# Antibody edits against a polyketide synthase

The target was a polyketide synthase from Actinomycetes, possibly a single domain of it.

Target sequence: MRYQALMVRRFDEADADAVAGVFADHDATGLPARLGVAQRTLFHYQGLYFHLVQSDVEFLPRLYDARNDALIQDIDAKLRGYLRPYRKNEPAMAQSQATSFYQWHA

Starting antibody Fv, numbered sequentially along each chain: VH: QVQLVQSGAEVKKPGSSVKVSCKASGGNLSNLVFIWVRQAPGQGLEWMGRIDAEDDFTNYAQKFQGRVTITADKSTTTAYMELSSLRSEDTAVYYCARRHNSPAGMVIGDWGQGTLVTVSS VL: DIQMTQSPSTLSASVGDRVTITCRASQSIHSLLAWYQQKPGKAPKLLIYKASNLESGVPSRFSGSGSGTEFTLTISSLQPDDFATYYCQQYHRVPLTFGQGTKLEIK

This is the structural model for those sequences.
């Protein structure tokens, strides 16, 4: 994979199955593949949610361009029931993208 | 076992507000995710909202948005539900509940005894 | 919102009968469904979570099955203590929603 995007949020880890189900429904639409998503992995650790997308194209600009798509709005609305910003007082469910600062390839 | 003890029954006039408290005690209290459910007389269960006391993350059912406020105090392990602009249709038993302690999802594991709120003119 | 529809609304049965209650979701909830029992004047009690997992302390005559949009609660041999109202609840999507309830009455 040429590109990676990692998003970090907070959630109740008991909701892991519900969040996985939301993505399973979304991934079955075929839209993620059309946006260039090759692989999606969700991790959690101590109340943190990690969402890794691996792709052959830059994913986040393509996601932004599709922001008015009904399927994108639908998953975003569903995830707002579970995922919250890392910082408690932020006014919106802003997605926190992690900054890459090192890569190595064998 | 965790016990949820709610405040006592209340009689209210239309247009007023009610605030029900719910104290969690005993057992393992690392999980302080509170859920509020109501039941009108002879009717089914109605989810009102939830709060995670760890970070005050809240969700409300759209029907109650703008009239309900759910809060929690982690230090006293107590949740509160306030419902404003009361109508006769708000007459119900209001249950406080806690999310199931296992990683089962937003399933309700513990229930309080319920608080009857009667709204009459 | 995901609507949950139970059937039947009322069920009359005798001790020893096998009883089945159905819950349908308006869209797929995968297996994210719970069943509760409520007796008059009491708070509900969890029976089953994740469609088929029996809660600790619940008698083995209770069982659940289903996925997607159709789910069942079965009581294999009805006991006097089982006359109550039963509710399903989905937890796939906020807002969480309950079925309207099924009242199980002695025949």
């Amino acid at each position: 994979m040429r590109y990676q995007a990692l998003m970090v949020r907070r959630f109740d880890e008991a909701d892991a199955d519900a969040v996985a189900g939301v993505f399973a429904d979304h991934d079955a639409t075929g839209l993620p593949a059309r946006l260039g998503v090759a692989q999606r992995t969700l991790f959690h650790y101590q109340g943190l949610y990690f969402h890794l997308v691996q792709s052959d194209v830059e994913f986040l600009p393509r996601l932004y361009d599709a922001r008015n798509d009904a399927l994108i709005q639908d998953i975003d609305a569903k995830l707002r029931g579970y995922l919250r910003p890392y910082r408690k007082n932020e006014p919106a469910m802003a997605q926190s993208q992690a900054t890459s600062f090192y890569q190595w390839h064998a | 076992q965790v016990q949820l003890v709610q405040s006592g029954a209340e009689v209210k006039k239309p247009g007023s507000s009610v605030k029900v408290s719910c104290k969690a005690s005993g057992g393992n209290l690392s999980n302080l995710v509170f859920i509020w459910v109501r039941q009108a007389p002879g009717q089914g269960l109605e989810w009102m909202g939830r709060i995670d006391a760890e970070d005050d993350f809240t969700n409300y059912a759209q029907k109650f948005q703008g009239r309900v406020t759910i809060t929690a105090d982690k230090s006293t392990t107590t949740a509160y539900m306030e419902l404003s602009s009361l109508r006769s249709e708000d007459t119900a038993v209001y249950y406080c509940a806690r999310r199931h302690n296992s990683p089962a999802g937003m399933v309700i594991g513990d229930w309080g005894q319920g608080t009857l709120v009667t709204v009459s003119s | 919102d995901i609507q949950m529809t139970q059937s039947p609304s009322t069920l009359s049965a005798s001790v020893g009968d096998r009883v089945t209650i159905t819950c349908r979701a308006s869209q797929s909830i995968h297996s994210l469904l719970a069943w509760y029992q409520q007796k008059p004047g009491k708070a509900p009690k969890l029976l089953i979570y994740k469609a088929s997992n029996l809660e600790s302390g619940v008698p083995s005559r209770f069982s659940g099955s289903g996925s997607g949009t159709e789910f069942t609660l079965t009581i294999s041999s009805l006991q006097p203590d089982d006359f109550a109202t039963y509710y399903c609840q989905q937890y796939h999507r906020v807002p969480l929603t309950f079925g309207q309830g099924t009242k199980l009455e002695i025949k």

All structures and binding outcomes described here were predicted by computation, and none was measured.

## 1. Heavy-chain F57R/R99S and light-chain R93Q

The first mutant altered three loops of the starting design, the initial template. Heavy-chain Phe57 lay against target Gly81, Tyr82 and Arg84, while heavy-chain Arg99 touched Ala14 and formed a salt bridge with Asp12. Light-chain Arg93 rested on the similarly charged Lys78 and hydrogen-bonded through its backbone to Tyr82.

The modelled interaction became much weaker, and the antibody could not be placed reliably. Lost aromatic packing, a lost salt bridge or a new positive charge near Arg84 could each have contributed.

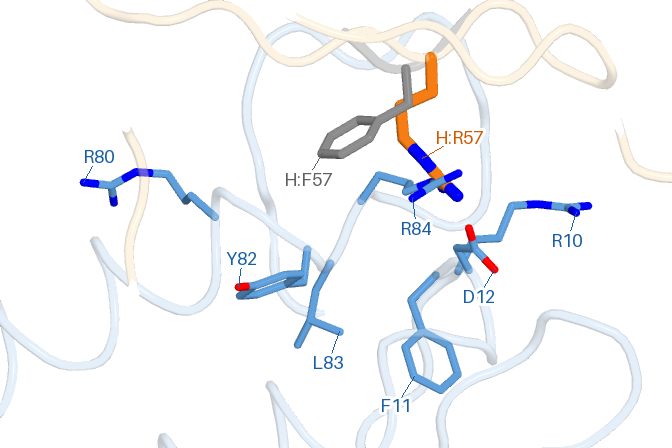
Heavy-chain F57R overlaid on the template's pose near target Asp12, Tyr82 and Arg84, with the old side chain gray, the new one orange and target residues blue. These views use one predicted model apiece and draw its polar contacts as dashes; a bond that most other predictions lack is treated as absent in the text.

## 2. Heavy-chain P103G

Heavy-chain Pro103, in CDR-H3, had no persistent contact with the target. Replacing it with glycine left predicted affinity about the same, and the template was kept. Gly103 grazed target Ala14, while heavy-chain Arg50 lost its hydrogen bond to the Gly81 backbone. The proline's rigidity appeared dispensable at this peripheral position.

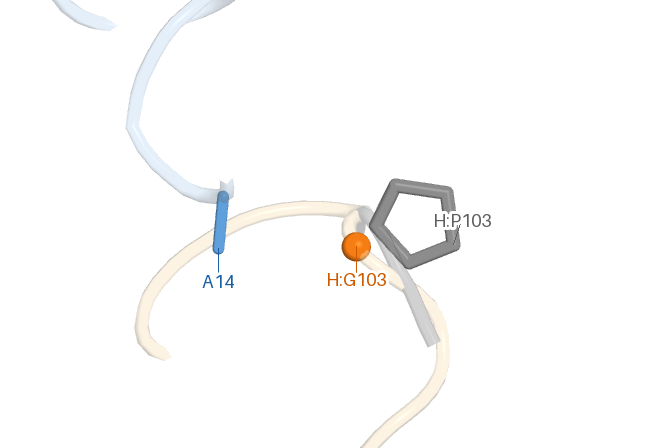
Heavy-chain P103G beside target Ala14.

## 3. Heavy-chain R50Y

In CDR-H2, heavy-chain Arg50 formed a salt bridge with target Asp15 and a hydrogen bond to the Gly81 backbone, although it lay near the positive Arg84. Tyrosine here was expected to reduce affinity sharply. No dependable binding arrangement emerged, probably because a neutral ring could not replace arginine's pairing with Asp15.

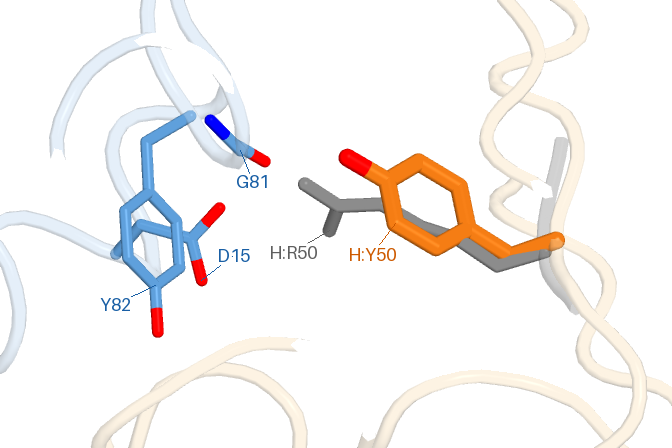
Heavy-chain R50Y superposed on the template's pose, with target Asp15, Gly81 and Tyr82.

## 4. Heavy-chain D56K

This edit reversed the charge of heavy-chain Asp56, which lay against Lys88 in a target loop and formed a salt bridge with it. The modelled interaction weakened. Lys56 found no lasting partner, as might be expected of one lysine facing another. Heavy-chain Asn59 settled against Gly81, but heavy-chain Arg50 lost its bonds to Asp15 and Gly81, suggesting that the disturbance spread along CDR-H2.

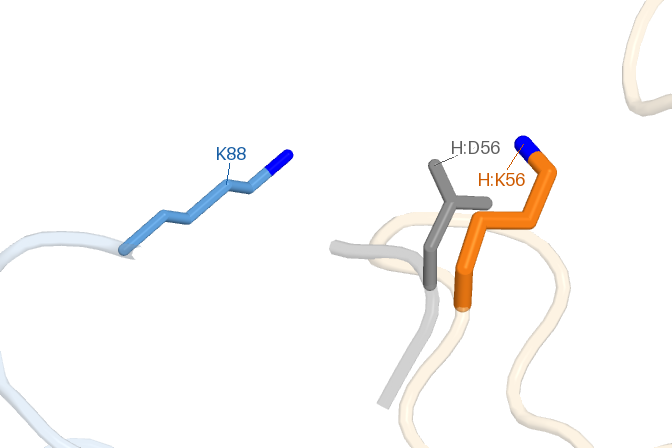
Heavy-chain D56K and target Lys88.

## 5. Heavy-chain R50N

Heavy-chain Arg50, the link to target Asp15 and Gly81, was next exchanged for the smaller, polar asparagine. Predicted affinity fell steeply, and the model gave no trustworthy complex. Asparagine can donate hydrogen bonds but is short and uncharged. Together with the tyrosine result, this suggested that the site needed arginine's charge, its reach or both.

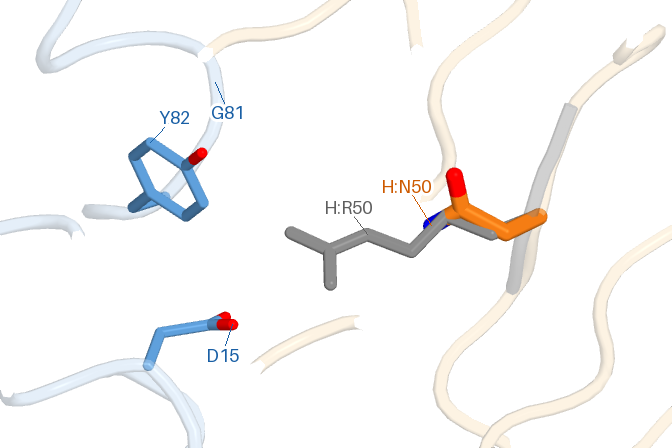
Heavy-chain R50N laid onto the template's pose among target Asp15, Gly81 and Tyr82.

## 6. Heavy-chain N59D and light-chain L32G/K50Y

Heavy-chain Asn59 only brushed target Arg80 and Gly81. Light-chain Leu32 covered Asp17 and Ala18 on a target helix, and light-chain Lys50 formed a salt bridge with Asp17.

Together, the edits were expected to reduce affinity greatly, and the antibody's position became uncertain. Removing both packing and charge pairing at Asp17 was a plausible cause, but an effect of N59D could not be excluded.

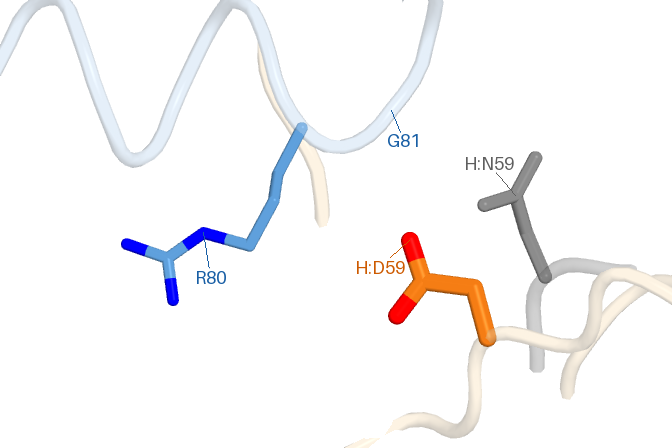
Heavy-chain N59D near target Arg80 and Gly81.

## 7. Heavy-chain N59G

Here heavy-chain Asn59, at the fringe of target Arg80 and Gly81, was changed alone to glycine. The computed interaction grew far weaker, with no well-defined pose. Such marginal contacts did not explain the loss, although the asparagine may have helped to hold CDR-H2 in shape.

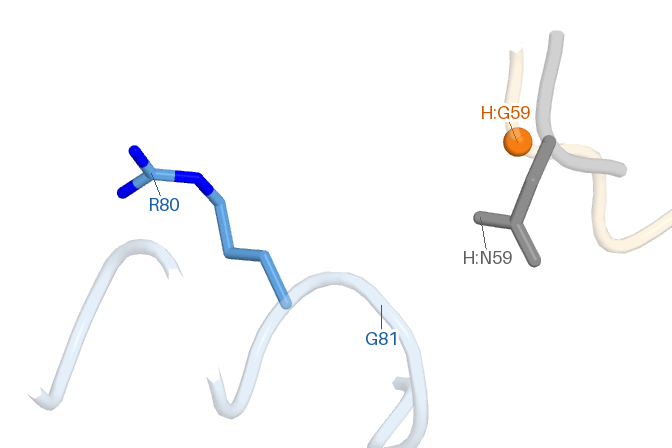
Heavy-chain N59G with target Arg80 and Gly81.

## 8. Light-chain H92L

Light-chain His92, in CDR-L3, sat against target Gly21 and Val22 and hydrogen-bonded to Asp25, while its backbone bonded to Tyr82. Leucine was expected to enhance affinity, and this mutant became the template.

Leu92 retained the backbone bond and nestled against Ala18 and Gly21, giving up the contacts with Val22 and Asp25. Those small residues leave a largely nonpolar patch on the helix, which probably suited an aliphatic side chain better than a polar ring.

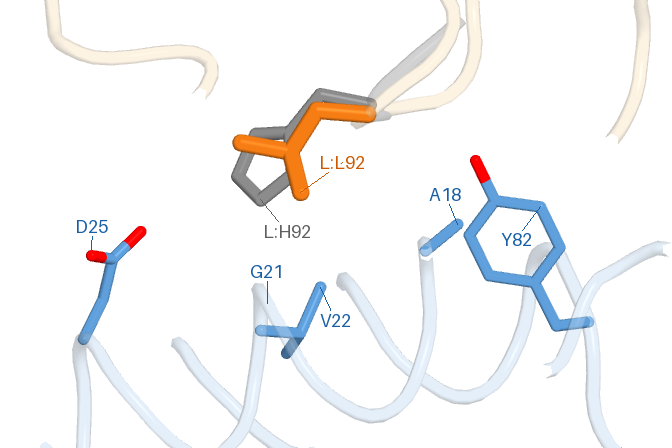
Light-chain H92L among target Ala18, Gly21, Val22, Asp25 and Tyr82.

## 9. Heavy-chain D52P/F57V/R99G

Heavy-chain Asp52 formed a salt bridge with target Arg84, despite lying near the acidic Asp12. Heavy-chain Phe57 covered Gly81, Tyr82 and Arg84, and heavy-chain Arg99 paired with Asp12 and touched Ala14.

A large drop in predicted affinity followed, and no credible complex was obtained. The edits removed charged partners and an aromatic ring while adding a proline that might have distorted CDR-H2, so none could be singled out.

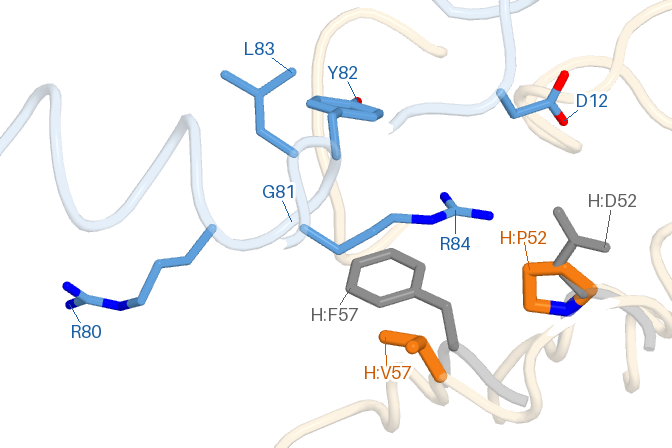
Heavy-chain F57V/D52P overlaid on the template's pose near target Asp12, Gly81, Tyr82 and Arg84.

## 10. Heavy-chain R50Y and light-chain L92V/V94L

This mutant replaced heavy-chain Arg50, the partner of target Asp15 and Gly81, along with two CDR-L3 residues. Light-chain Leu92 contacted Ala18, Gly21 and Tyr82, and light-chain Val94 rested against Gly81 and Tyr82.

The modelled interaction became much weaker, and the antibody adopted a different pose. Tyr50 hydrogen-bonded to the Ala77 backbone and leaned on Arg80, Leu94 met Ala77, and Val92 kept only the backbone bond to Tyr82. The earlier R50Y result could account for the loss, leaving the light-chain edits' effects unresolved.

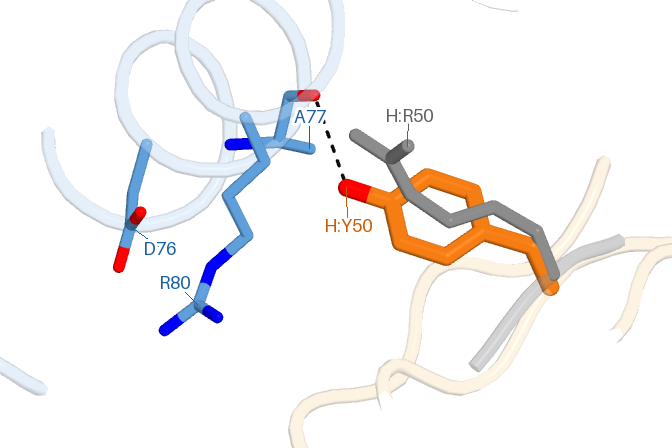
Heavy-chain R50Y near target Asp76, Ala77 and Arg80, with the template laid onto the new pose.

## 11. Heavy-chain F57A

Alanine removed the ring that heavy-chain Phe57 laid across target Gly81, Tyr82 and Arg84. This edit alone was expected to reduce affinity severely, and it left the binding mode undetermined. A methyl group presumably could not cover the surface where the target helix runs into a loop.

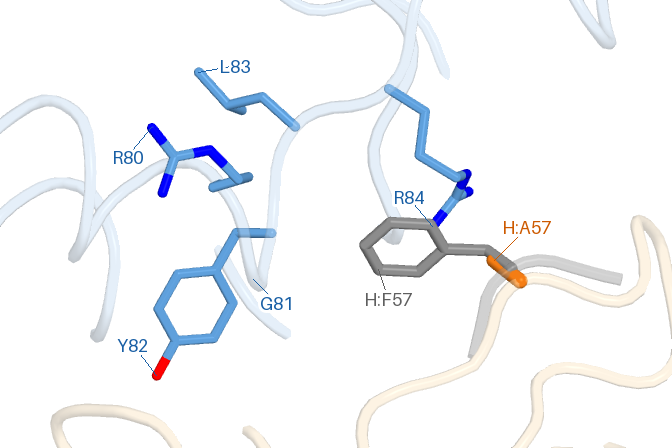
Heavy-chain F57A beside target residues Arg80 to Arg84.

## 12. Heavy-chain F57H

Histidine offered a smaller, more polar ring in place of heavy-chain Phe57 over target Gly81, Tyr82 and Arg84. The modelled interaction weakened, though less than with alanine.

His57 touched and hydrogen-bonded to Arg84 but left Gly81 and Tyr82. Heavy-chain Asp52 and Asp55 gained packing against Arg84, and heavy-chain Met106 against Asp12. However, heavy-chain Gly105 lost its backbone bond to Ala14, and light-chain Val94 parted from Gly81. The new contacts apparently did not make up for phenylalanine's broad nonpolar face.

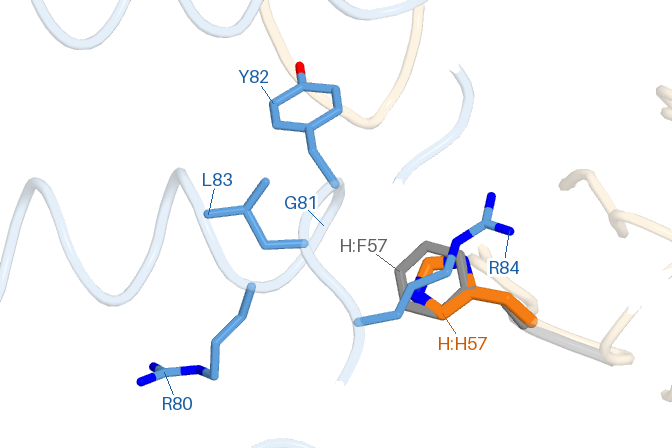
Heavy-chain F57H beside target Gly81, Tyr82 and Arg84.

## 13. Heavy-chain P103G/M106L and light-chain R93L

In CDR-H3, heavy-chain Pro103 skimmed target Ala14, and heavy-chain Met106 lightly touched Asp12 and Asp15. Light-chain Arg93 lay against the positive Lys78, with its backbone bonded to Tyr82. The combination was expected to enhance affinity greatly and was adopted as the template.

Gly103 still grazed Ala14, and Leu106 lightly met Asp15 and Tyr82. Leu93 stayed against Lys78, without the backbone bond. Removing charge repulsion while keeping contact with the lysine's hydrocarbon stem was a plausible explanation. However, neither leucine edit was tested alone, and P103G had been neutral on an earlier template, so the gain could be credited only to the set.

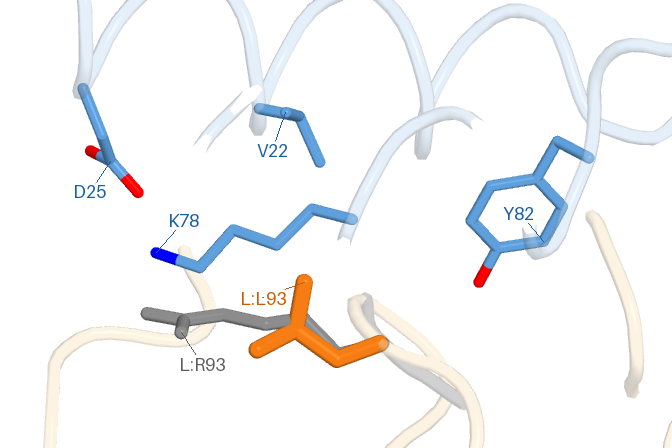
Light-chain R93L with target Val22, Asp25, Lys78 and Tyr82.

## 14. Light-chain Q27Y

Light-chain Gln27, in CDR-L1, made only glancing contact with target Lys78. With tyrosine, predicted affinity was essentially unchanged, and the edit was not carried forward. Tyr27 hydrogen-bonded to Asp25 and Lys78, but at the interface edge such bonds may merely have replaced bonds to water.

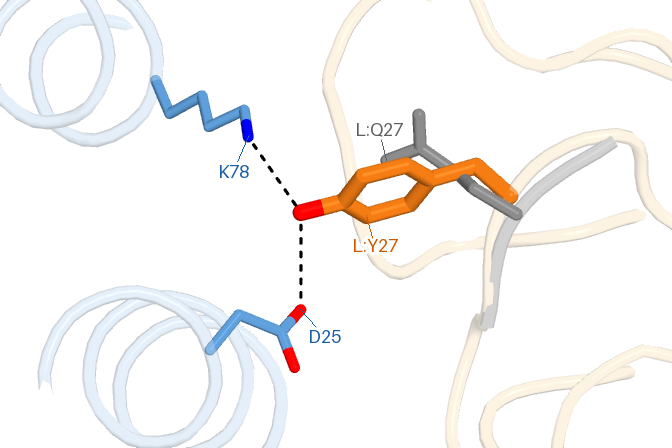
Light-chain Q27Y with target Asp25 and Lys78.

## 15. Heavy-chain G105Y

Heavy-chain Gly105, in CDR-H3, formed a backbone-to-backbone hydrogen bond with target Ala14. Introducing tyrosine made the modelled interaction far weaker. Tyr105 lost that bond and only brushed Ala14. Heavy-chain Arg50 gained contact with Tyr82, but light-chain Tyr91 lost its backbone bond to that residue. Glycine probably permitted a close approach or a loop shape that a bulky residue could not.

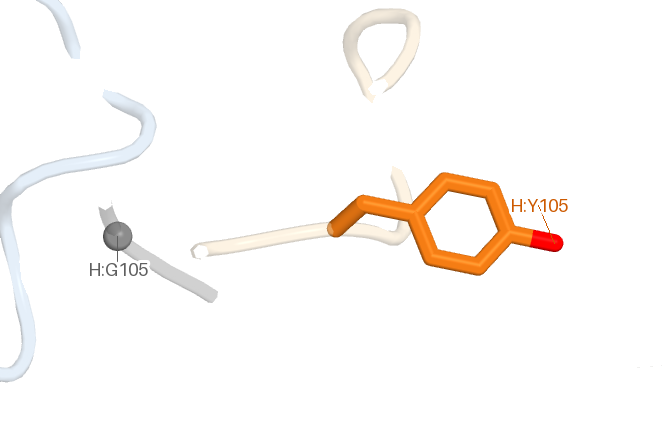
Heavy-chain G105Y, with the template laid onto the new pose and no target residue near enough to be drawn.

## 16. Heavy-chain R99E and light-chain S28T/L92W

Heavy-chain Arg99 paired with target Asp12 and touched Ala14. Light-chain Ser28 just reached Asp25, while light-chain Leu92 fitted against Ala18 and Gly21 and bonded through its backbone to Tyr82.

These edits were expected to reduce affinity markedly, and no convincing complex was found. Glutamate may have repelled Asp12, and tryptophan may have crowded the helix, but the contributions of the three edits could not be separated.

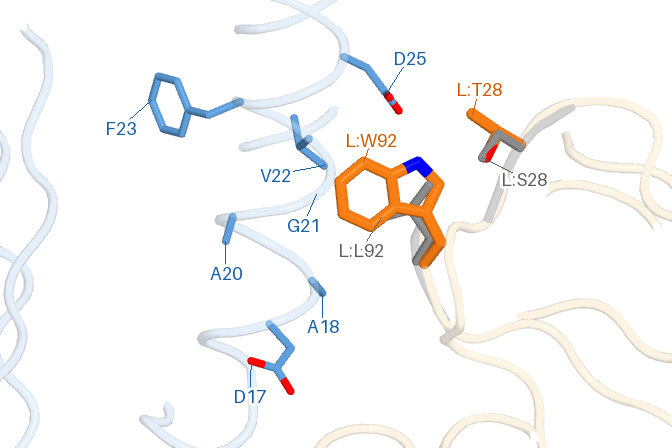
Light-chain L92W/S28T overlaid on the template's pose, along target residues including Ala18, Gly21 and Asp25.

## What the predictions favored

The best design was mutant 13, which carried heavy-chain P103G/M106L and light-chain H92L/R93L. Its interface was modelled with confidence, and its predicted affinity was far above that of the starting design.

Final sequence: VH: QVQLVQSGAEVKKPGSSVKVSCKASGGNLSNLVFIWVRQAPGQGLEWMGRIDAEDDFTNYAQKFQGRVTITADKSTTTAYMELSSLRSEDTAVYYCARRHNSGAGLVIGDWGQGTLVTVSS VL: DIQMTQSPSTLSASVGDRVTITCRASQSIHSLLAWYQQKPGKAPKLLIYKASNLESGVPSRFSGSGSGTEFTLTISSLQPDDFATYYCQQYLLVPLTFGQGTKLEIK

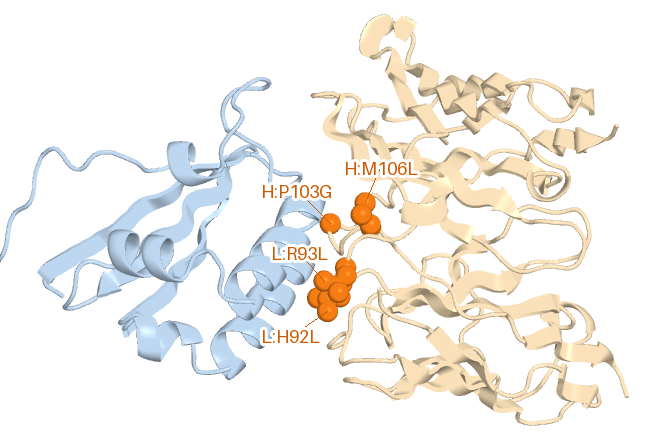
The final complex, with the target pale blue, the antibody pale orange and side chains that differ from the start as orange spheres.

On the heavy chain, the predictions favored complementary charge: Arg50 opposite target Asp15, and an acid at position 56 opposite Lys88. Heavy-chain Arg99 paired with Asp12, heavy-chain Asp52 and Asp55 with Arg84, and light-chain Lys50 with Asp17, although these pairs were never tested individually. The surface at target Gly81, Tyr82 and Arg84 was best served by a nonpolar aromatic ring at heavy-chain position 57. Heavy-chain Gly105, with its backbone bond to Ala14, was also preferred, as was heavy-chain Asn59 for less evident reasons.

On the light chain, the predictions favored a medium-sized aliphatic residue at position 92 against target Ala18 and Gly21 and, less certainly, an uncharged one at position 93 beside Lys78. Light-chain His30, Leu32, Tyr91 and Val94 completed the contact with the target helices. Extra hydrogen bonds at the edge brought no evident computed benefit. The changes to avoid were removing or reversing paired charges, shrinking heavy-chain Phe57 or making it polar, and adding bulk at heavy-chain Gly105.